# Side-chain changes in a minibinder for a Vibrio DeoR/GlpR regulator

The target is a DNA-binding transcription regulator of the DeoR/GlpR family from Vibrio.

Target sequence: MFAEERHLLILEAIEQFGKVTTDDLASQFSVTKATIRNDLKKLEAKELLDRTYGGAMSKSKIQVEVNSDSRSDTNKVDKIRIGKKCAALIQHNQVVLLDTGTTTVHIASALKDKKNLTVITNDFEIAKILELFDGIKLYFLGGFVKNQYHCTYHDYYDAVLKTLNVDIAFVGVNAINSQGAFAADISLGKTKRLMCEQATRVVVCCDGDKFNKKSLSCFVDLKGINSIVTNQLPSNYFEYNDIEFVIAE

The starting design is a helical minibinder of 71 residues: MTLLERLLQDPESVRAMEKAVHRQMKRIRKRMDEIDGQSPEDEAWLDEAEKELEELFAIATALVRILTRLQ

A model of the two together, with the target as the first chain:
């Protein structure tokens, strides 16, 4: 079997199963593990897959955004755990940016007992939750509504964001990989980028399904991220620079 | 309290351990990428390297969990 034919079949197996192992491929094609490892190196160099410890996994298609209600139901228990752990990173008397997101909304739910917080958000579901809490001074970034996503966006509040200095920002992602964090929407990506720029500490909040993927807009590279709060450490976490991982369990 | 127990309660010590594991995993991956794998000796080394990476990942996960609890 020629290498080109084998490469096509490897990519088809990854597309069908999401991941493959060197052992399984070597058995399937009756070649050495060395041959498979070289094949996977070449395919990774062409950006057609991501290598793992003993195999490879699919390079995700560009992640598309789905509405907030559909995203809220996916992995809800994990998102609650991530939200609670993120809230534990917030100290009294801080200025906090909360990005829109189905994970970040659970940060808001966990802030009831915090004192003297200033919270800035573009998500009106987050704002609705926080408006009930006595210890929080809420600044809602108004603007165009992204229908069915519970948030606002637009260039016109860029001037307000650029004047702010905040202690910590919590941002959601559609995808994150060794290049950086991604949004599926250019306008939301621009807002997320500005939030990261105004914060002393940038915390990415995501479940394990977001790792080793990409989406339309890279809004921050890995150097701009201080911590990732997640329910599961990615197996290739050493490719994420020296970012501080926090495991929400 | 034993010395080990004291070290595992110190965030700086646990972070140093995690960074050491992180660096070792990177070194192993780099060596795996440099090996041609044409000989039985190379195949055996690559098999052991993959196993070692899995073991180091389990250790890294445990250290990150400890760091998380110390926050």
């Amino acid at each position: 079997m020629f290498a080109e034919e084998r490469h096509l079949l490897i990519l088809e197996a990854i597309e069908q199963f999401g991941k493959v192992t060197t052992d399984d491929l070597a058995s399937q094609f009756s070649v050495t593990k060395a041959t498979i490892r070289n094949d996977l190196k070449k395919l990774e160099a062409k950006e057609l897959l991501d290598r793992t410890y003993g195999g490879a996994m699919s390079k995700s298609k560009i992640q598309v955004e789905v509405n907030s209600d559909s995203r809220s139901d996916t992995n809800k228990v994990d998102k609650i755990r991530i939200g609670k752990k993120c809230a534990a990173l917030i100290q009294h008397n801080q200025v906090v940016l909360l990005d829109t997101g189905t994970t970040t909304v659970h940060i808001a739910s966990a802030l009831k007992d915090k004192k003297n917080l200033t919270v800035i958000t573009n998500d009106f579901e987050i704002a609705k939750i926080l408006e009930l809490f006595d210890g929080i001074k809420l600044y809602f970034l108004g603007g165009f509504v992204k229908n069915q996503y519970h948030c606002t966006y637009h260039d016109y509040y860029d001037a307000v964001l650029k004047t702010l200095n905040v202690d910590i920002a919590f941002v959601g992602v559609n995808a994150i990989n060794s290049q950086g964090a991604f949004a599926a929407d250019i306008s939301l990506g621009k807002t997320k980028r500005l939030m990261c720029e105004q914060a002393t500490r940038v915390v990415v909040c995501c479940d394990g399904d977001k790792f080793n993927k990409k989406s339309l807009s890279c809004f921050v590279d890995l150097k701009g991220i201080n911590s990732i709060v997640t329910n599961q450490l990615p197996s290739n976490y050493f490719e994420y620079n020296d970012i501080e991982f926090v495991i929400a369990e | 309290m034993t010395l080990l127990e004291r070290l595992l309660q110190d965030p700086e010590s646990v972070r140093a351990m995690e960074k050491a594991v992180h660096r070792q995993m990177k070194r192993i991956r780099k060596r795996m990428d440099e090996i041609d794998g044409q000989s039985p000796e190379d195949e055996a080394w690559l098999d052991e390297a993959e196993k070692e990476l899995e073991e180091l990942f389990a250790i890294a996960t445990a250290l990150v969990r400890i760091l998380t609890r110390l926050q």

The site on the target has two main parts. One surrounds Tyr53 and includes the basic residues Lys33, Arg37, Lys41 and Arg51. The other, near the C-terminus, offers the aromatic and aliphatic side chains of Leu233, Tyr237, Phe238, Phe245 and Ile247, along with acidic Asp242, Glu244 and Glu249. The binder meets both with its second and third helices.

Each round makes one change to the incumbent, the best design so far. Every gain, loss or lack of effect described here, like every structure, is computed rather than measured.

## 1. V64L

V64L is predicted to be neutral, so the starting design remains the incumbent. In the binder's third helix, Val64 rests against target Phe245 and Ile247. Leucine keeps both and also reaches Leu233, but binder Thr68 loses contact with target Val246, and binder Gln71 loses its hydrogen bond to target Glu244. Gain and losses may cancel.

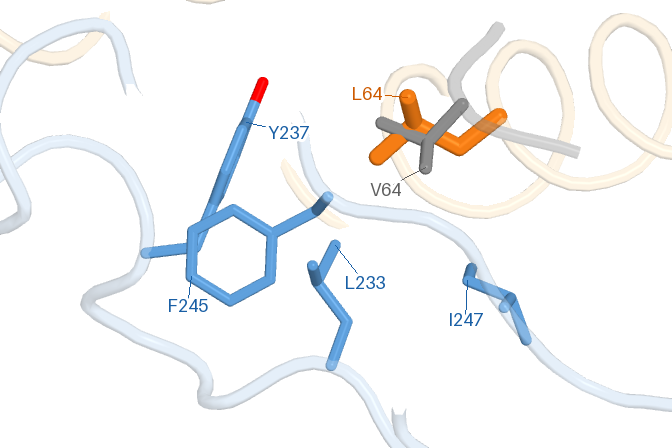
V64L near target Leu233, Phe245 and Ile247, with the old side chain in gray, the new one in orange and target residues in blue. Throughout, dashed lines are the polar contacts of just the one model drawn; the text follows the consensus of the predictions, so the two can differ.

## 2. L53M

The change L53M is predicted to be beneficial and is carried forward. Leu53, in the binder's third helix, contacts target Tyr53, whereas methionine touches both Tyr53 and Phe238. Its longer, flexible side chain probably helps by spanning aromatic rings from the two parts of the site. A new salt bridge between binder Glu43 and target Arg37 may also contribute.

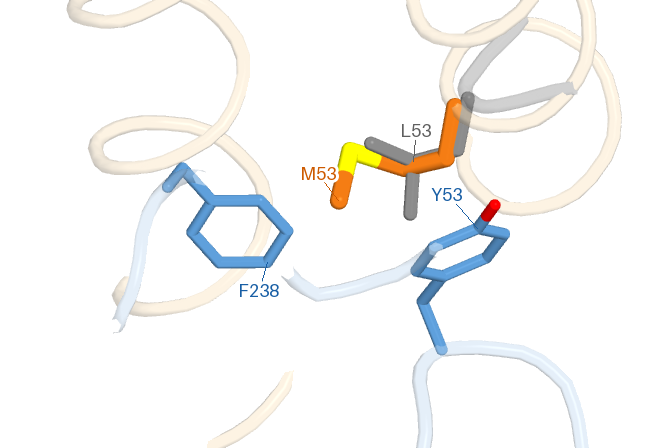
L53M with target Tyr53 and Phe238.

## 3. Q38V

For Q38V the prediction is neutral, and the L53M design remains the incumbent. Gln38 lies in a binder loop and only grazes target Asn38. Valine brushes target Ala34 and Asn38 just as lightly, so little seems to be lost or gained.

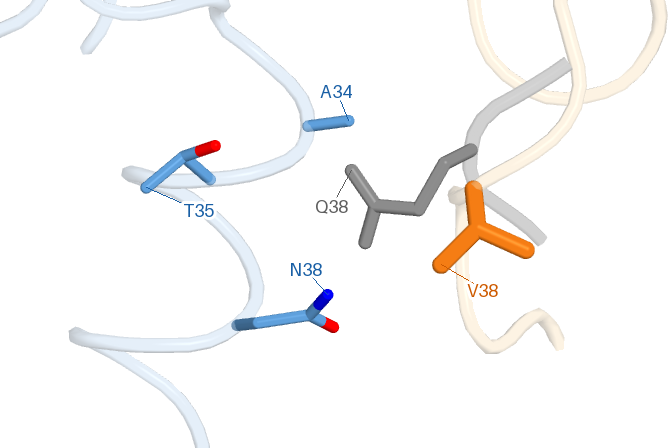
Q38V beside target Ala34, Thr35 and Asn38.

## 4. Q38I

Q38I is also expected to be neutral and is not kept. Isoleucine trades glutamine's faint contact with target Asn38 for a faint one with Ala34. Nearby, binder Ile35 gains a backbone hydrogen bond to target Lys41, with no evident benefit.

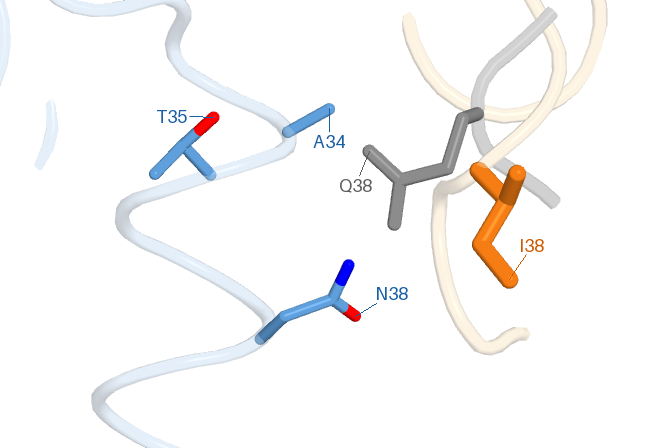
Q38I with target Ala34, Thr35 and Asn38.

## 5. Q38Y

The predicted effect of Q38Y is neutral, so glutamine stays. The larger tyrosine makes fuller contact with target Ala34 and Asn38, and the backbone bond from binder Ile35 to target Lys41 appears again. However, binder Glu43 loses its contact with target Lys33 and its salt bridge to Arg37. Extra packing at one position need not improve the whole interface.

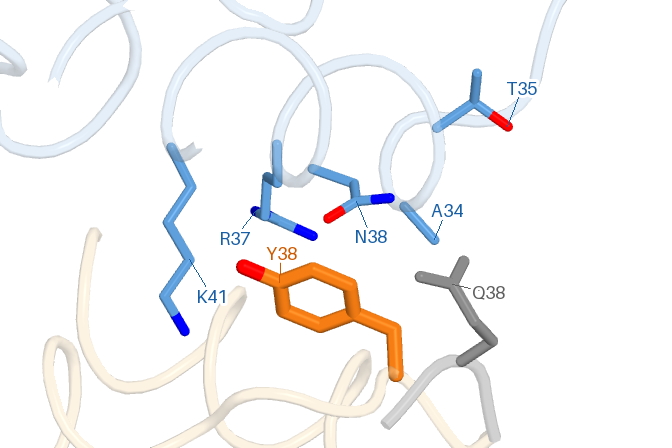
Q38Y among target Ala34, Arg37, Asn38 and Lys41.

## 6. D47E

Lengthening an acidic side chain with D47E is computed to be neutral, and the incumbent stands. Asp47, in the binder's third helix, forms salt bridges with target Lys33 and Arg37. Glutamate retains only the Lys33 pairing, and binder Glu43 loses a hydrogen bond to the backbone of target Ala34. Keeping a negative charge by this basic patch may matter more than its exact partners.

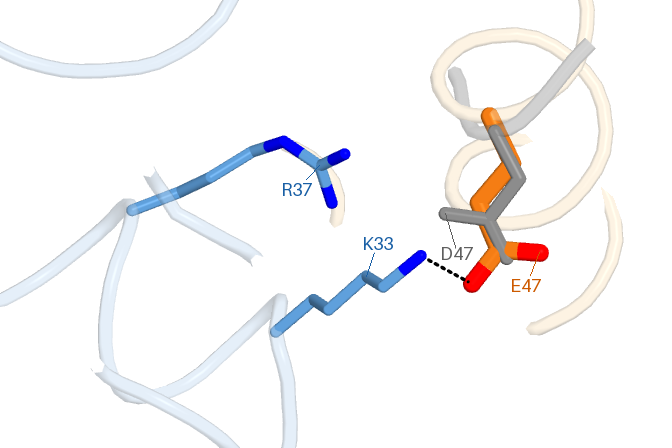
D47E with target Lys33 and Arg37.

## 7. R65Y

R65Y is predicted to be deleterious and is dropped. From the binder's third helix, Arg65 lies against target Ile247 and forms a salt bridge with Glu249. Tyrosine still touches Glu249, but it has no charge to pair with it and misses Ile247, which plausibly explains the cost. Distant contacts shift too, including loss of the salt bridge between binder Asp33 and target Arg51, so the cause may not be wholly local.

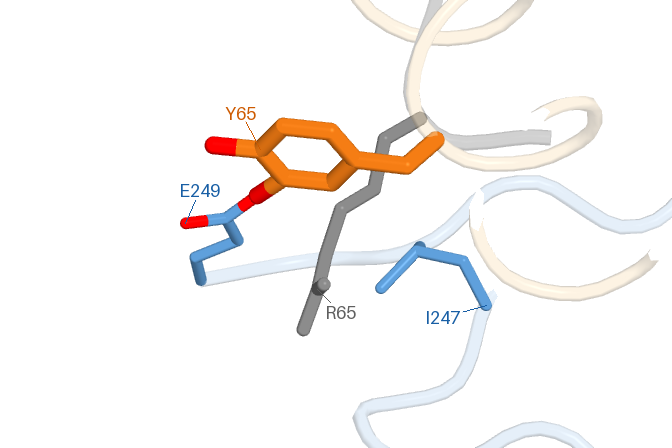
R65Y beside target Ile247 and Glu249.

## 8. H22R

A beneficial effect is predicted for H22R, which joins L53M in the incumbent. His22, in the binder's second helix, sits against target Tyr237 and Phe238 and hydrogen-bonds to the backbone of Asn241. Arginine preserves all this, adding contact with target Asp242 and a hydrogen bond to the backbone of Ile243. Its length and its hydrogen-donating guanidinium group likely let it cover the rings while reaching the backbone beyond. Binder Glu18 also settles against target Tyr237.

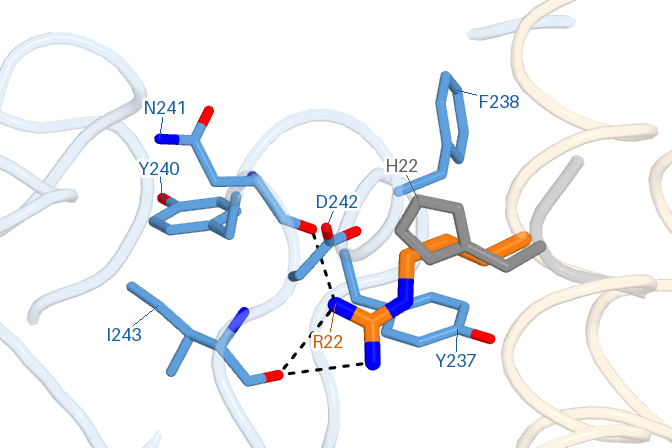
H22R with target Tyr237, Phe238, Asn241, Asp242 and Ile243.

## 9. E43A

Trimming a side chain with E43A is predicted to be neutral, and glutamate is retained. Glu43, in the binder's third helix, contacts target Ala34, hydrogen-bonds to its backbone and forms a salt bridge with Arg37. Alanine merely skims Arg37. The contacts do not explain why these losses are tolerated.

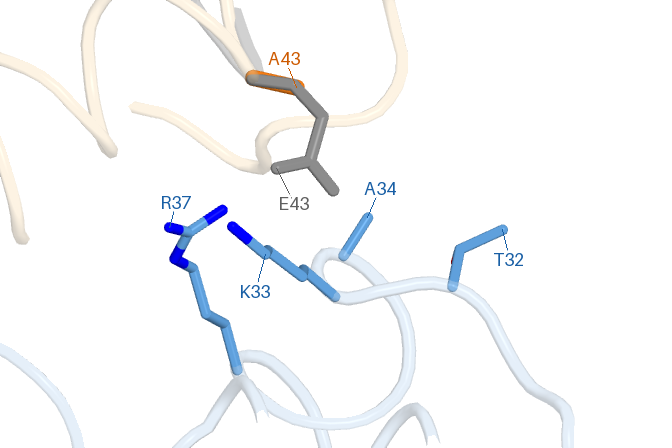
E43A near target Lys33, Ala34 and Arg37.

## 10. F57Q

F57Q is computed to be deleterious, leaving the incumbent in place. Phe57, in the binder's third helix, nestles among target Leu233, Pro234, Ser235 and Tyr237. Glutamine keeps the Ser235 contact and hydrogen-bonds to the Pro234 backbone, but gives up Leu233 and Tyr237. The polar bond apparently cannot replace the ring's broad nonpolar packing. Binder Glu50 also comes near the like-charged target Asp23.

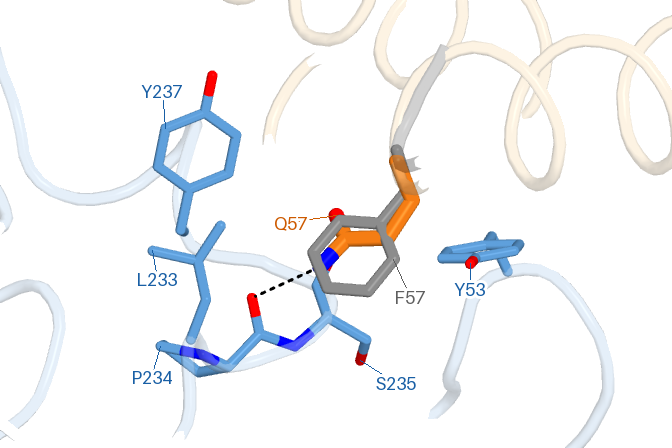
F57Q among target Leu233, Pro234, Ser235 and Tyr237.

## 11. R22Q

For R22Q the predicted effect is deleterious, so arginine stays. Glutamine still lies against target Tyr237 and Phe238, but lacks arginine's contact with Asp242 and its hydrogen bonds to the Asn241 and Ile243 backbone. Although glutamine can donate hydrogen bonds, it seems unable to place them suitably here.

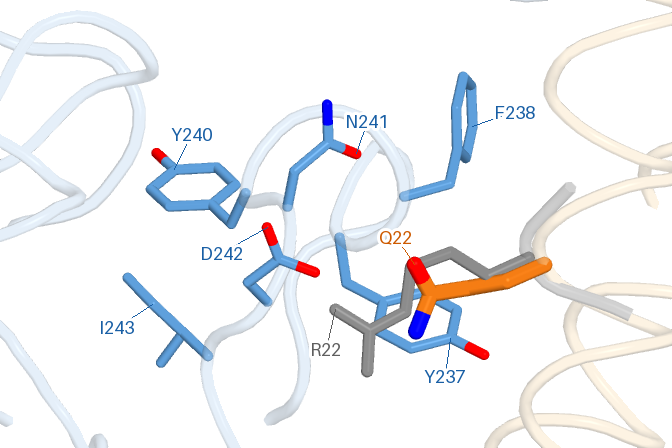
R22Q beside target Tyr237, Phe238, Asn241, Asp242 and Ile243.

## 12. F57D

F57D is predicted to be strongly deleterious and is discarded. The ring's packing against target Leu233, Pro234, Ser235 and Tyr237 gives way to marginal contact with Tyr53 and Ser235. Aspartate is shorter than glutamine, and its charge is costly to shield from water, which may explain the larger penalty. Binder Thr61 and Val64 gain contact with target Leu233 but do not rescue the design.

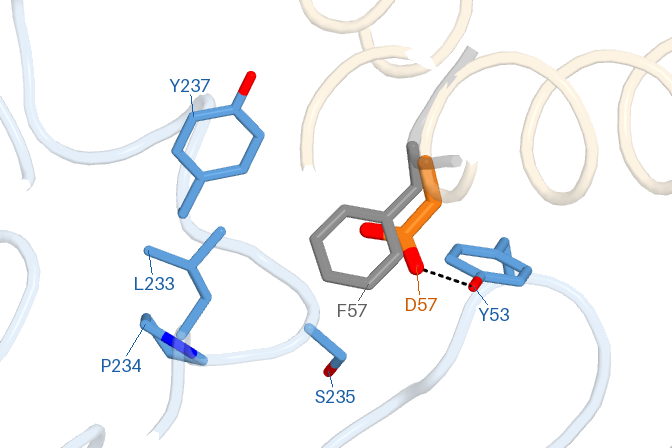
F57D with target Tyr53, Leu233, Pro234, Ser235 and Tyr237.

## 13. R15K

The charge-preserving change R15K is predicted to be neutral and is not adopted. Arg15, in the binder's second helix, forms a salt bridge with target Glu244 in the starting design, but hardly reaches it in the incumbent. Lysine makes no consistent contact with the target, and there is probably little left to lose.

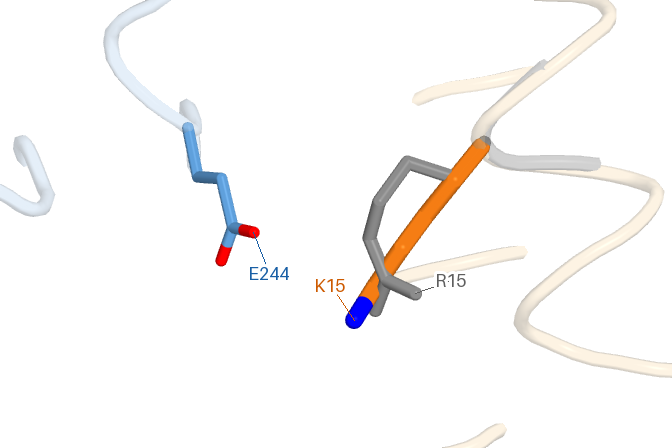
R15K with target Glu244.

## 14. T61K

With T61K the computed outcome is neutral, and threonine remains. Thr61, in the binder's third helix, lightly touches target Leu233 and Ile247. Lysine leans more fully on Leu233, presumably through the nonpolar part of its chain, but this appears too little to matter.

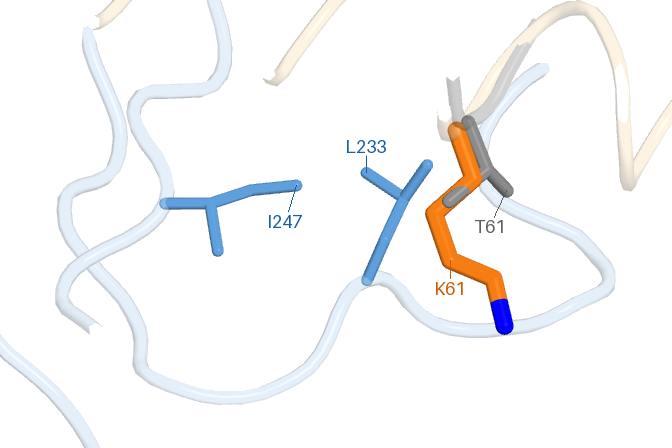
T61K near target Leu233 and Ile247.

## 15. R22L

R22L is expected to be deleterious, and the incumbent holds. Like glutamine, leucine keeps the contacts with target Tyr237 and Phe238 while losing Asp242 and the backbone hydrogen bonds. Binder Glu18 loses its packing against target Tyr237, and new contacts from binder Thr61 and Val64 do not compensate. Together, the variants at this position suggest that arginine's advantage lies in what it reaches beyond the rings.

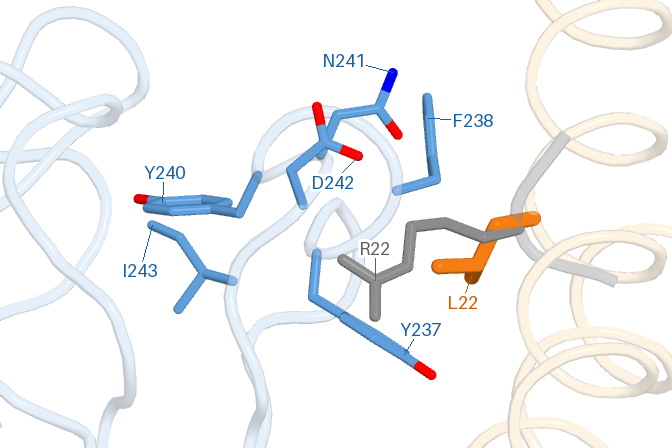
R22L among target Tyr237, Phe238, Asn241, Asp242 and Ile243.

## 16. E54G

Removing a side chain with E54G is predicted to be neutral, and the change is not kept. Glu54, in the binder's third helix, has only glancing contact with target Tyr53, as does glycine. Glycine generally destabilizes helices, but no such cost is apparent in this round.

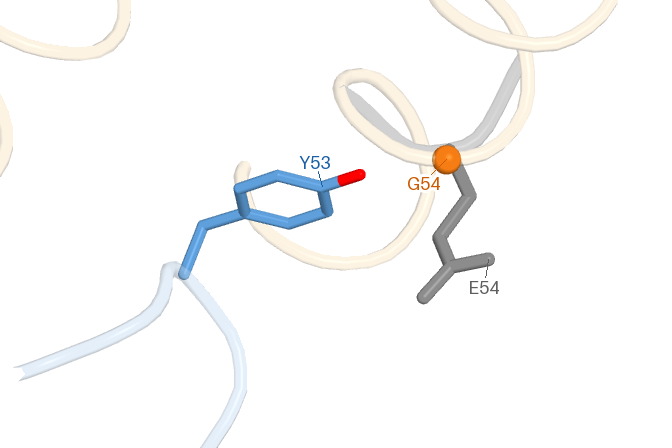
E54G beside target Tyr53.

## 17. R15N

A neutral effect is predicted for R15N, so the incumbent is unchanged. Asparagine gives up arginine's slight contact with target Glu244 and finds no lasting partner on the target. Taken with R15K, this suggests that binder position 15 needs neither length nor positive charge.

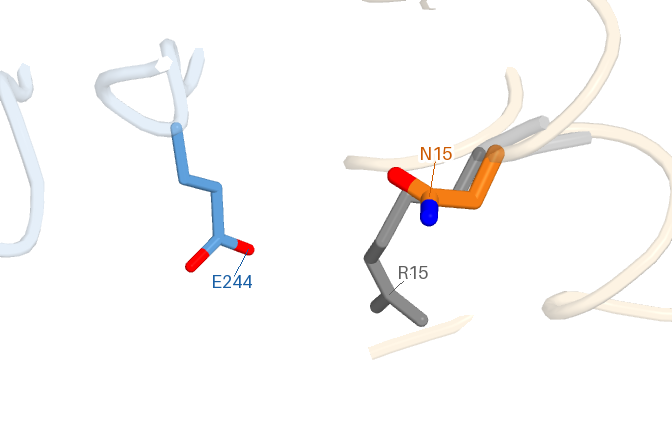
R15N with target Glu244.

## The final design and what the target favors

The best design carries L53M and H22R, a combination predicted to be strongly beneficial relative to the start.

Final sequence: MTLLERLLQDPESVRAMEKAVRRQMKRIRKRMDEIDGQSPEDEAWLDEAEKEMEELFAIATALVRILTRLQ

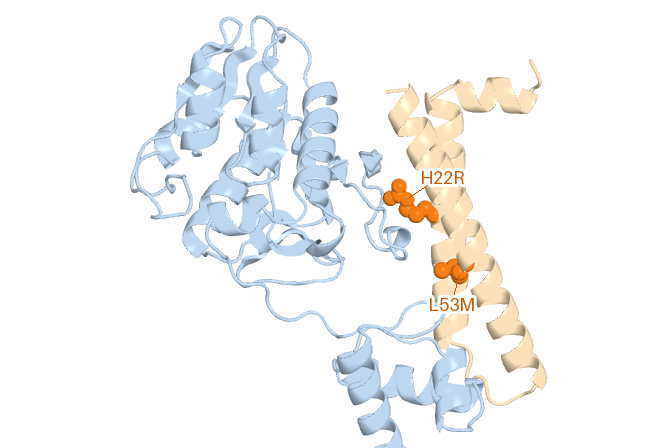
The whole final complex, with the target in pale blue, the binder in pale orange and the changed side chains, Arg22 and Met53, as orange spheres.

The predictions favor a binder that covers the target's aromatic and nonpolar surface and adds well-placed polar bonds. At binder position 57 they favor phenylalanine's large nonpolar ring against target Leu233, Pro234 and Tyr237. At binder position 53 they favor flexible methionine between target Tyr53 and Phe238. Arginine is preferred at binder position 22, where it combines ring contact with bonds to the target backbone, and at position 65, where it pairs with target Glu249.

The changes tried at binder positions 15, 38, 43, 47, 54, 61 and 64 make little predicted difference, even when contacts come or go. The substitutions to avoid, by these predictions, are tyrosine at 65, glutamine or leucine at 22, and polar replacements for the ring at 57, above all the short, charged aspartate.